Target: the DUF3077 domain-containing protein from Pseudomonas, sequence MDDQASTVADTLELLHLKQVAIRAALEELSLWVSHRGSVHIHENVMAALAILDIHAEAISSGLERLRA
Starting nanobody, the first template: QVQLVESGGGLVQAGGSLRLSCAASGYTSNIVLYGWFRQAPGKEREGVAAMEVADGLTLYADSVKGRFTISRDKGKNTVYLQMDSLKPEDTATYYCAARALEPDGGFEFHWGQGTQVTVSS

Here is the predicted structure of the unmutated complex.
Amino acid sequence: MDDQASTVADTLELLHLKQVAIRAALEELSLWVSHRGSVHIHENVMAALAILDIHAEAISSGLERLRA
Amino acid sequence: QVQLVESGGGLVQAGGSLRLSCAASGYTSNIVLYGWFRQAPGKEREGVAAMEVADGLTLYADSVKGRFTISRDKGKNTVYLQMDSLKPEDTATYYCAARALEPDGGFEFHWGQGTQVTVSS
């Protein structure tokens, strides 16, 4: 049971890190789009990423509790 | 097609409370999320609270969790942000936002004009 819990925590951490990397890539692409004149698309993406950031805070806090 | 109008901002002392309102009018049937964002001078706009329309799931930034509550009155088509135990760092312009699903699978955010909240120490 403790080995399963540790495996779950490790797996969730990898998923969180993957989400963080995808978020960074989306922001870079969104900035590139903005520099090409599509400022409206950029603003929509950044608003969506701001909501994702709230989810990421909750995930990070949960991972800390699982590891504590 | 949706219009959002915030109200309820103002000056309040630290420890006080305010309730912000966001009246939605126009076409709202494709709205999937309502949210509150804030922006302090010199800072990027940040998400504060959100509510998914379909299941009522609410989300809060860590900095406001336990102090702020997002709620919605479907009959009045109004979204609220109850802000308790206010701190000077909560000082910002607060914006109501709605995310609409478009027929082509994309999405669009609609914004209110913003309402100022100032918390004095």

Every structure and every binding effect described here is a computational inference, not an observation; residue numbers simply count along each chain.

The first trial makes two mutations in CDR3, the binder's longest loop: F107S and F109M. In the template, F107 packs against the target's N44 and A48. F109 lies against the target's A47 and A48, while its backbone hydrogen-bonds to N44. Carrying both mutations, the binder is predicted to be badly impaired in binding relative to the template, which stays as it was. The model offers no placement of S107 or M109 it can trust, so new contacts can't be read. A likely reason is the loss of two aromatic side chains from a largely nonpolar patch.

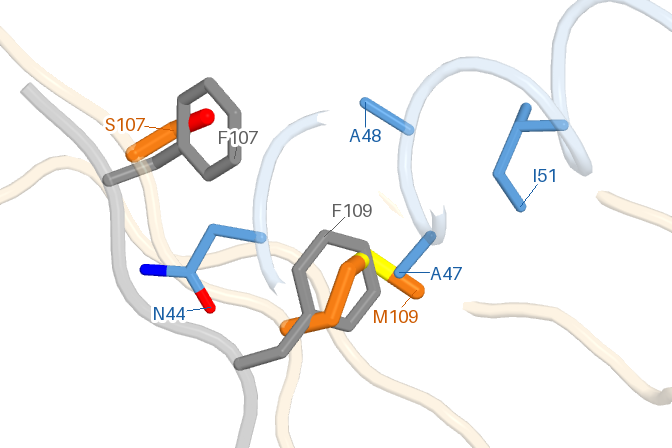
F107S and F109M in CDR3, old side chains gray and new ones orange, with the target's N44, A47, A48 and I51 in blue. Throughout, dashed lines are the polar contacts of just the one model drawn; the text goes by what most predictions agree on, which may be fewer bonds.

The second trial pairs L33F in CDR1 with F107Y in CDR3. L33 makes only slight contact with the target's I51; F107 covers N44 and A48. The predicted effect of the pair on binding, judged against the template, is a large reduction, and the template is kept. Neither new side chain settles into a reliable position. Y107 is still aromatic, but its added hydroxyl may suit the spot beside A48 poorly. L33F could equally be to blame.

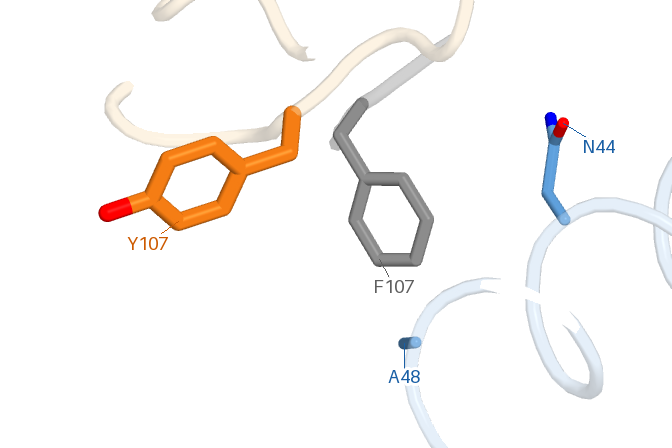
F107Y beside the target's N44 and A48.

Next come L59W in CDR2 and F109Y in CDR3. L59 rests against the target's H55, and F109 holds its place over A47 and A48 with its backbone bonded to N44. Checked in silico, the double mutant looks like a major downgrade, so the template doesn't change. The modelled pose is too uncertain to show what W59 or Y109 touches. One plausible cause is bulk: tryptophan is much larger than leucine.

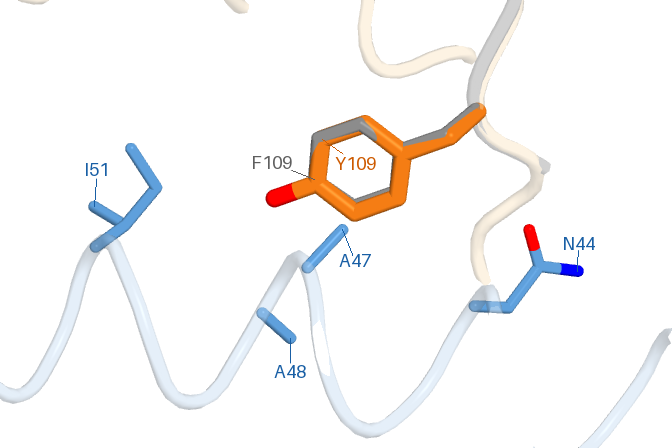
F109Y laid onto the template's pose, near the target's N44, A47, A48 and I51.

The fourth trial returns to positions 33 and 107 with smaller residues, L33G and F107V. The old contacts are the same: a light touch on the target's I51 from L33, and firmer packing on N44 and A48 from F107. The binder with both mutations is predicted to underperform the template by a wide margin, and the template carries on. No dependable contacts emerge for G33 or V107. Both mutations remove nonpolar surface, which probably hurts, though the trial can't divide the loss between them.

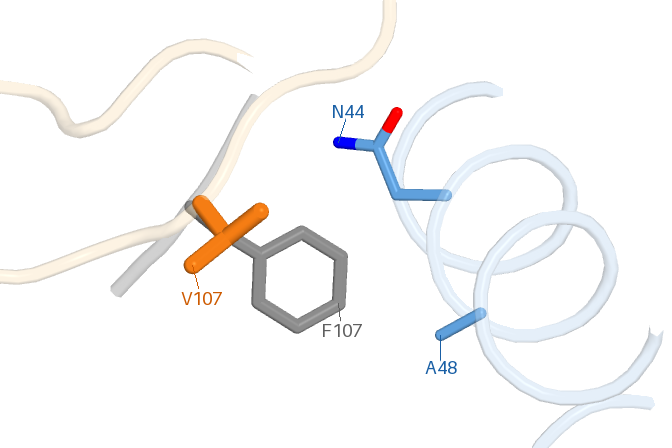
F107V beside the target's N44 and A48.

The fifth trial combines L59M in CDR2 with F109W in CDR3. Again L59 starts against the target's H55 and F109 against A47 and A48. With the two mutations aboard, the binder is expected to bind far less well than the template, which is retained. The model can't place M59 or W109 with confidence. W109 keeps the aromatic character but is larger than phenylalanine, so it may crowd this site.

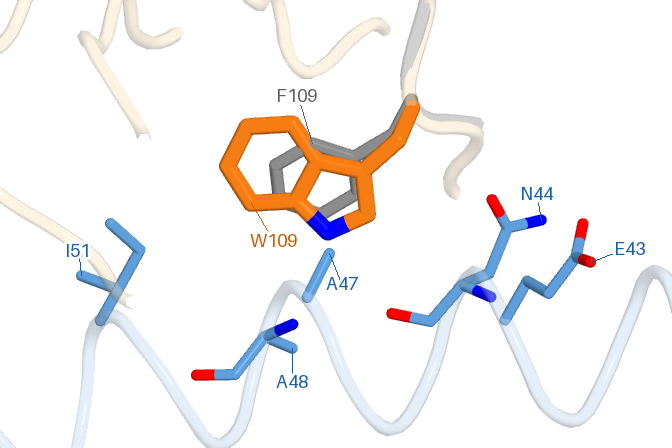
F109W laid onto the template's pose, with the target's E43, N44, A47, A48 and I51.

In the sixth trial, both mutations are neighbors in CDR3: G106W and F107S. G106 has no steady contact with the target, while F107 packs on N44 and A48. The predicted effect on binding, judged against the template, is an improvement, and the double mutant becomes the new template. W106 now packs on the target's N44, and the backbone of S107 hydrogen-bonds to the same residue. E108 loses its own hydrogen bond to N44 but keeps the one to H40. The large aromatic surface at 106 may make up for the phenylalanine lost at 107, though neither mutation is tested alone.

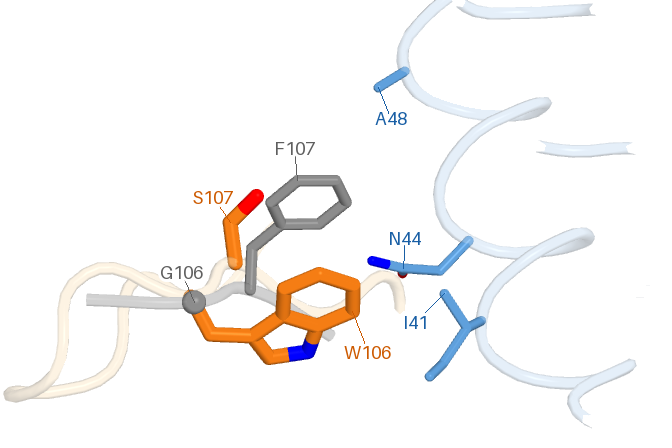
G106W and F107S near the target's I41, N44 and A48.

The seventh trial moves to CDR2 with A50P and T58A. A50 makes marginal contact with the target's I51, and T58 has no steady contact at all. Modelled together, they look like a severe downgrade, and the template from the sixth trial stands. The pose is unreliable at both positions. Since the old contacts were so slight, they don't explain a loss this large.

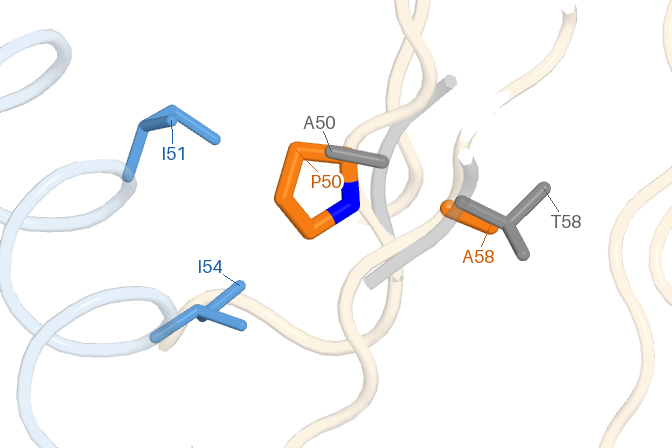
A50P and T58A laid onto the template's pose, with the target's I51 and I54.

Now two charged CDR3 residues change: R99S and E108R. R99 only brushes the target's A48. E108 packs on H40 and hydrogen-bonds to it. The binder with these mutations is predicted to fall far behind the template, which is carried forward unchanged. Neither S99 nor R108 gets a trustworthy position. E108R reverses the charge next to a histidine, a likely source of trouble, but R99S may contribute.

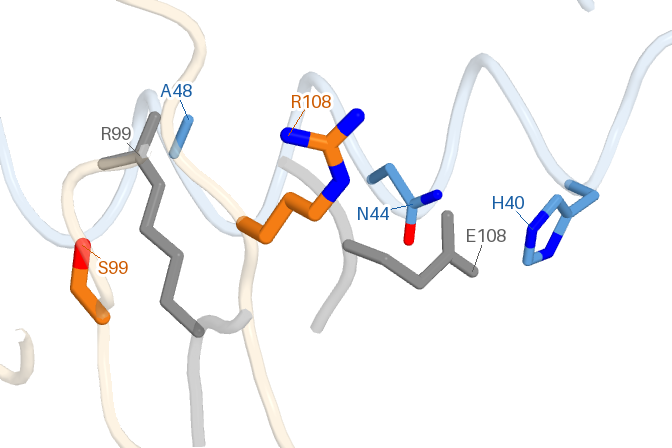
R99S and E108R near the target's H40, N44 and A48.

The ninth trial joins L33Q in CDR1 to A50P in CDR2. In the current template, L33 packs on the target's I51, and A50 touches that same isoleucine lightly. Carrying both, the binder is predicted to be improved in binding over the template, and it takes over as the new one. Q33 keeps only a faint contact with I51, while P50 packs on both I51 and I54. The extra nonpolar contact from proline probably helps. A50P also appears in the seventh trial's losing pair, so its benefit may depend on what accompanies it.

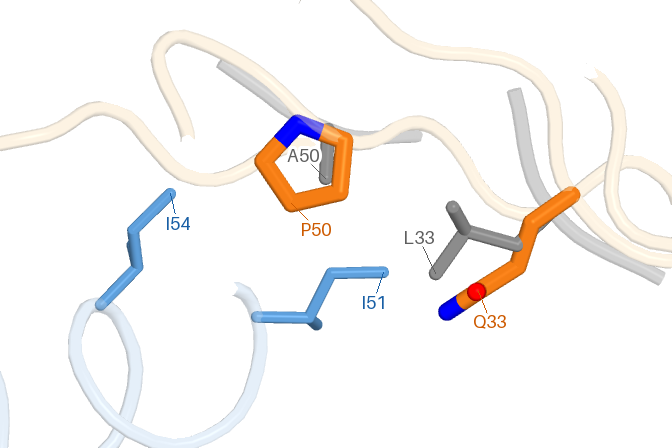
L33Q and A50P near the target's I51 and I54.

The tenth trial reverses one mutation from each of the two earlier gains: P50A and S107F. P50 packs on the target's I51 and I54; S107 bonds to N44 through its backbone. The predicted effect, compared with the template, is a large reduction, so P50 and S107 remain. F107 keeps the backbone bond and adds packing on N44 and A48, and W106 gains contact with I41. A50, however, barely reaches I51. The lost proline contacts may matter, but the contacts overall don't account for so steep a drop.

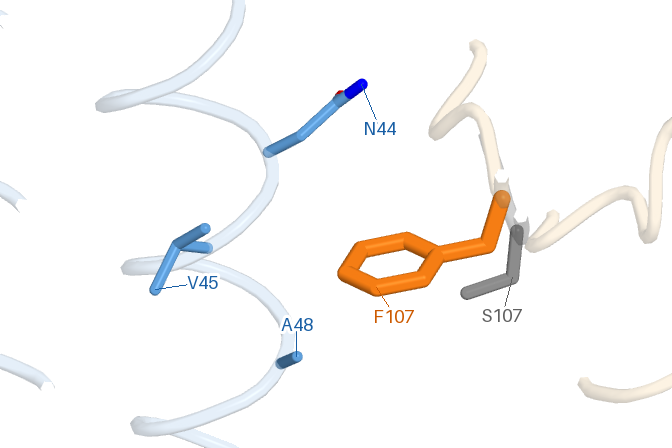
S107F near the target's N44, V45 and A48.

Trial eleven tests P50M and F109Q. In this template F109 packs on the target's A47, A48 and I51, with its backbone bonded to N44, and P50 covers I51 and I54. In silico, the pair looks like a heavy downgrade, and the template holds. M50 shifts to I51 and H55. Q109 keeps the backbone bond but packs only on A47. R99 gains a hydrogen bond to the backbone of N44 and packing on A48, apparently without making up the difference. A polar amide is probably a poor substitute for an aromatic ring here.

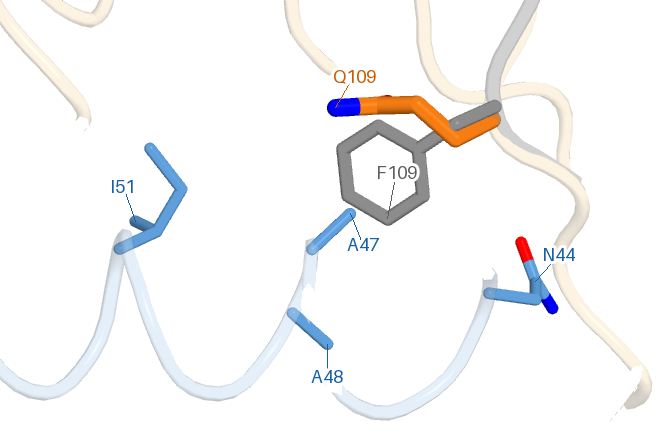
F109Q near the target's N44, A47, A48 and I51.

The twelfth trial tries P50R and F109L, at the same two positions and with the same starting contacts. The binder carrying them is predicted to trail the template by a long way, so nothing is carried forward. The model commits to no position for R50 or L109. R50 places a positive charge where the proline met two isoleucines, a likely mismatch. L109 stays nonpolar but gives up the ring, and its share of the loss is unknown.

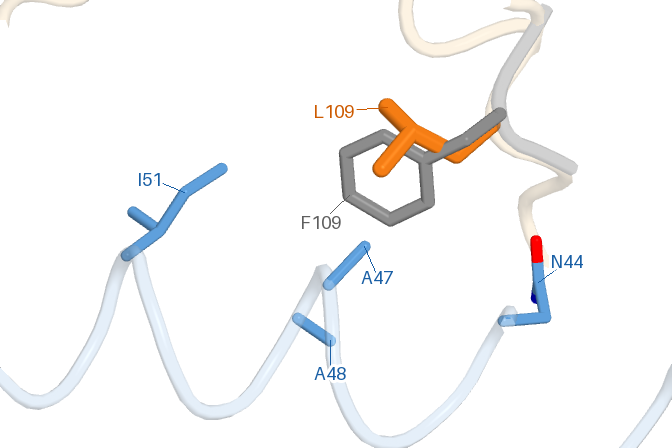
F109L laid onto the template's pose, with the target's N44, A47, A48 and I51.

Trial thirteen pairs L59H in CDR2 with E108T in CDR3. L59 now packs on the target's I54 and H55, and E108 both packs on and hydrogen-bonds to H40. With the two changes, binding is predicted to be strongly impaired relative to the template, which persists. H59 keeps H55 but loses I54. T108 has only a glancing contact with N44, the bond to H40 is gone, and W106 no longer packs on N44. Losing the glutamate's charge and reach is a reasonable explanation, alongside the more polar residue at 59.

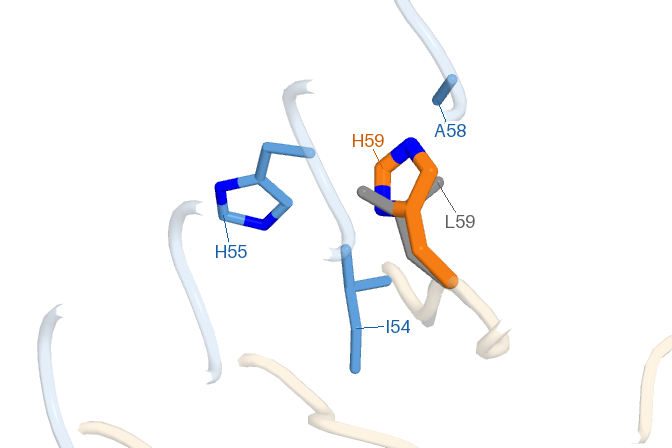
L59H near the target's I54, H55 and A58.

Trial fourteen makes S107T and F109H, both in CDR3. The backbones of S107 and F109 each hydrogen-bond to the target's N44, and the F109 ring also covers A47, A48 and I51. The predicted effect on binding, against the template, is another large reduction, and both original residues stay. No contacts can be assigned with confidence to T107 or H109. Histidine is aromatic but more polar than phenylalanine, which may suit this nonpolar surface less well.

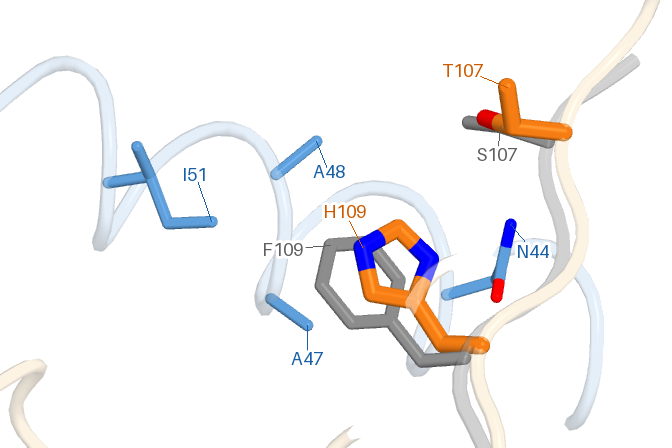
S107T and F109H laid onto the template's pose, near the target's N44, A47, A48 and I51.

Trial fifteen brings in two lysines, L59K in CDR2 and R99K in CDR3. L59 packs on the target's I54 and H55, while R99 lightly touches A48 and I51. Checked computationally, the pair looks like a marked downgrade, and the template is unchanged. Neither lysine has a dependable modelled position. Because R99K preserves the positive charge, the likelier problem is L59K, which puts a charge in place of a nonpolar side chain.

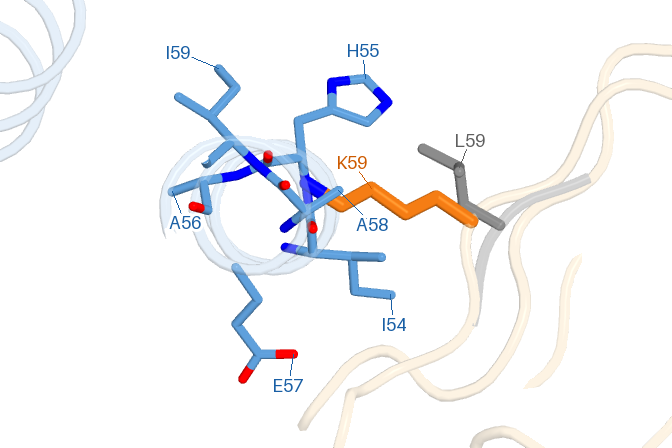
L59K laid onto the template's pose, with the target's I54, H55, A56, E57, A58 and I59.

Trial sixteen combines P50G in CDR2 with S107N in CDR3. P50 packs on the target's I51 and I54, and S107 offers its backbone bond to N44. The binder with both is predicted to underperform the template substantially, so the template survives. G50 has no steady contact, and the framework residue F37 loses its packing on I51. N107 retains the backbone bond. Glycine has no side chain to cover the isoleucines, which probably explains part of the loss.

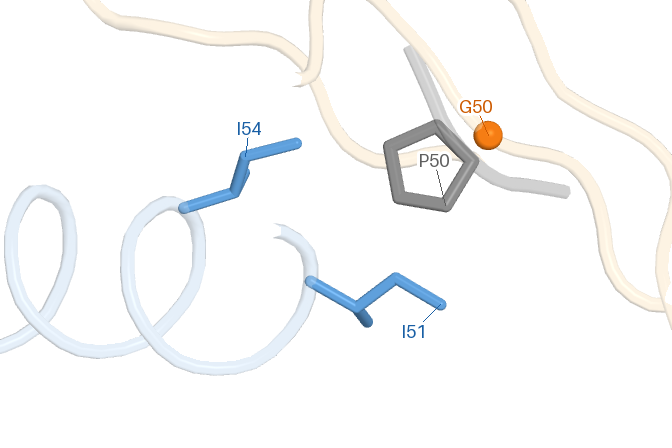
P50G near the target's I51 and I54.

The last trial repeats L59W, this time with F109E. L59 begins against the target's I54 and H55, and F109 against A47, A48 and I51 with its backbone bonded to N44. Carrying this pair, the binder is predicted to be far weaker than the template. Neither W59 nor E109 is placed reliably. A negative charge is a likely poor fit for the nonpolar patch that F109 covers.

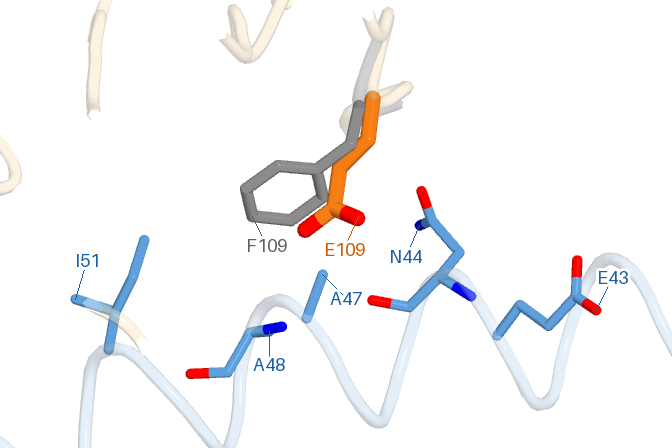
F109E laid onto the template's pose, with the target's E43, N44, A47, A48 and I51.

The best design overall is therefore the one from the ninth trial, carrying L33Q, A50P, G106W and F107S. It is predicted to bind far better than the start, though its modelled interface earns only moderate confidence: QVQLVESGGGLVQAGGSLRLSCAASGYTSNIVQYGWFRQAPGKEREGVAPMEVADGLTLYADSVKGRFTISRDKGKNTVYLQMDSLKPEDTATYYCAARALEPDGWSEFHWGQGTQVTVSS

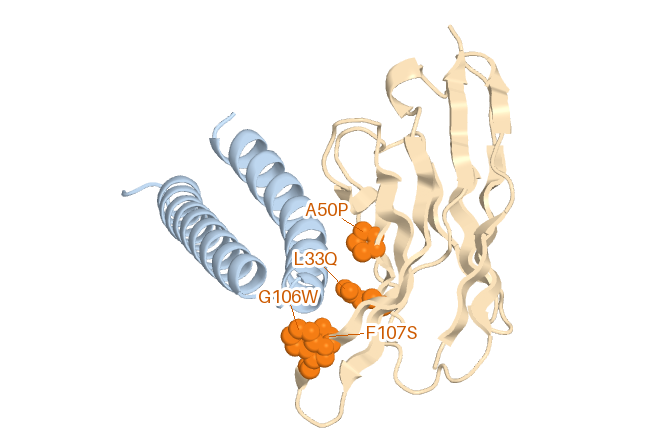
The whole final complex, target pale blue and binder pale orange, with the side chains that differ from the start as orange spheres.

What does this target seem to want? The predictions favor a nonpolar CDR2 and CDR3 surface against its A47, A48, I51 and I54, with a few polar contacts around it. At position 109, phenylalanine is the safest choice: seven replacements, polar, charged, aliphatic and aromatic, all sit in losing pairs, though none is tested alone. At 59, leucine likewise outlasts tryptophan, methionine, histidine and lysine. At 50, proline is favored in the final setting, where alanine, methionine, arginine and glycine all appear in losing pairs; its failure alongside T58A is a warning that context matters.

Tryptophan at 106 with serine at 107 is a favored combination, not two proven separate gains. Glutamate at 108 is worth keeping for its contact with the target's H40, since both arginine and threonine there accompany large losses. Glutamine at 33 is acceptable beside P50, but its own effect is unknown. The main things to avoid are charge or added polarity at 59 and 109, and loss of nonpolar cover at 50. More contacts alone are no guarantee, as S107F with P50A shows.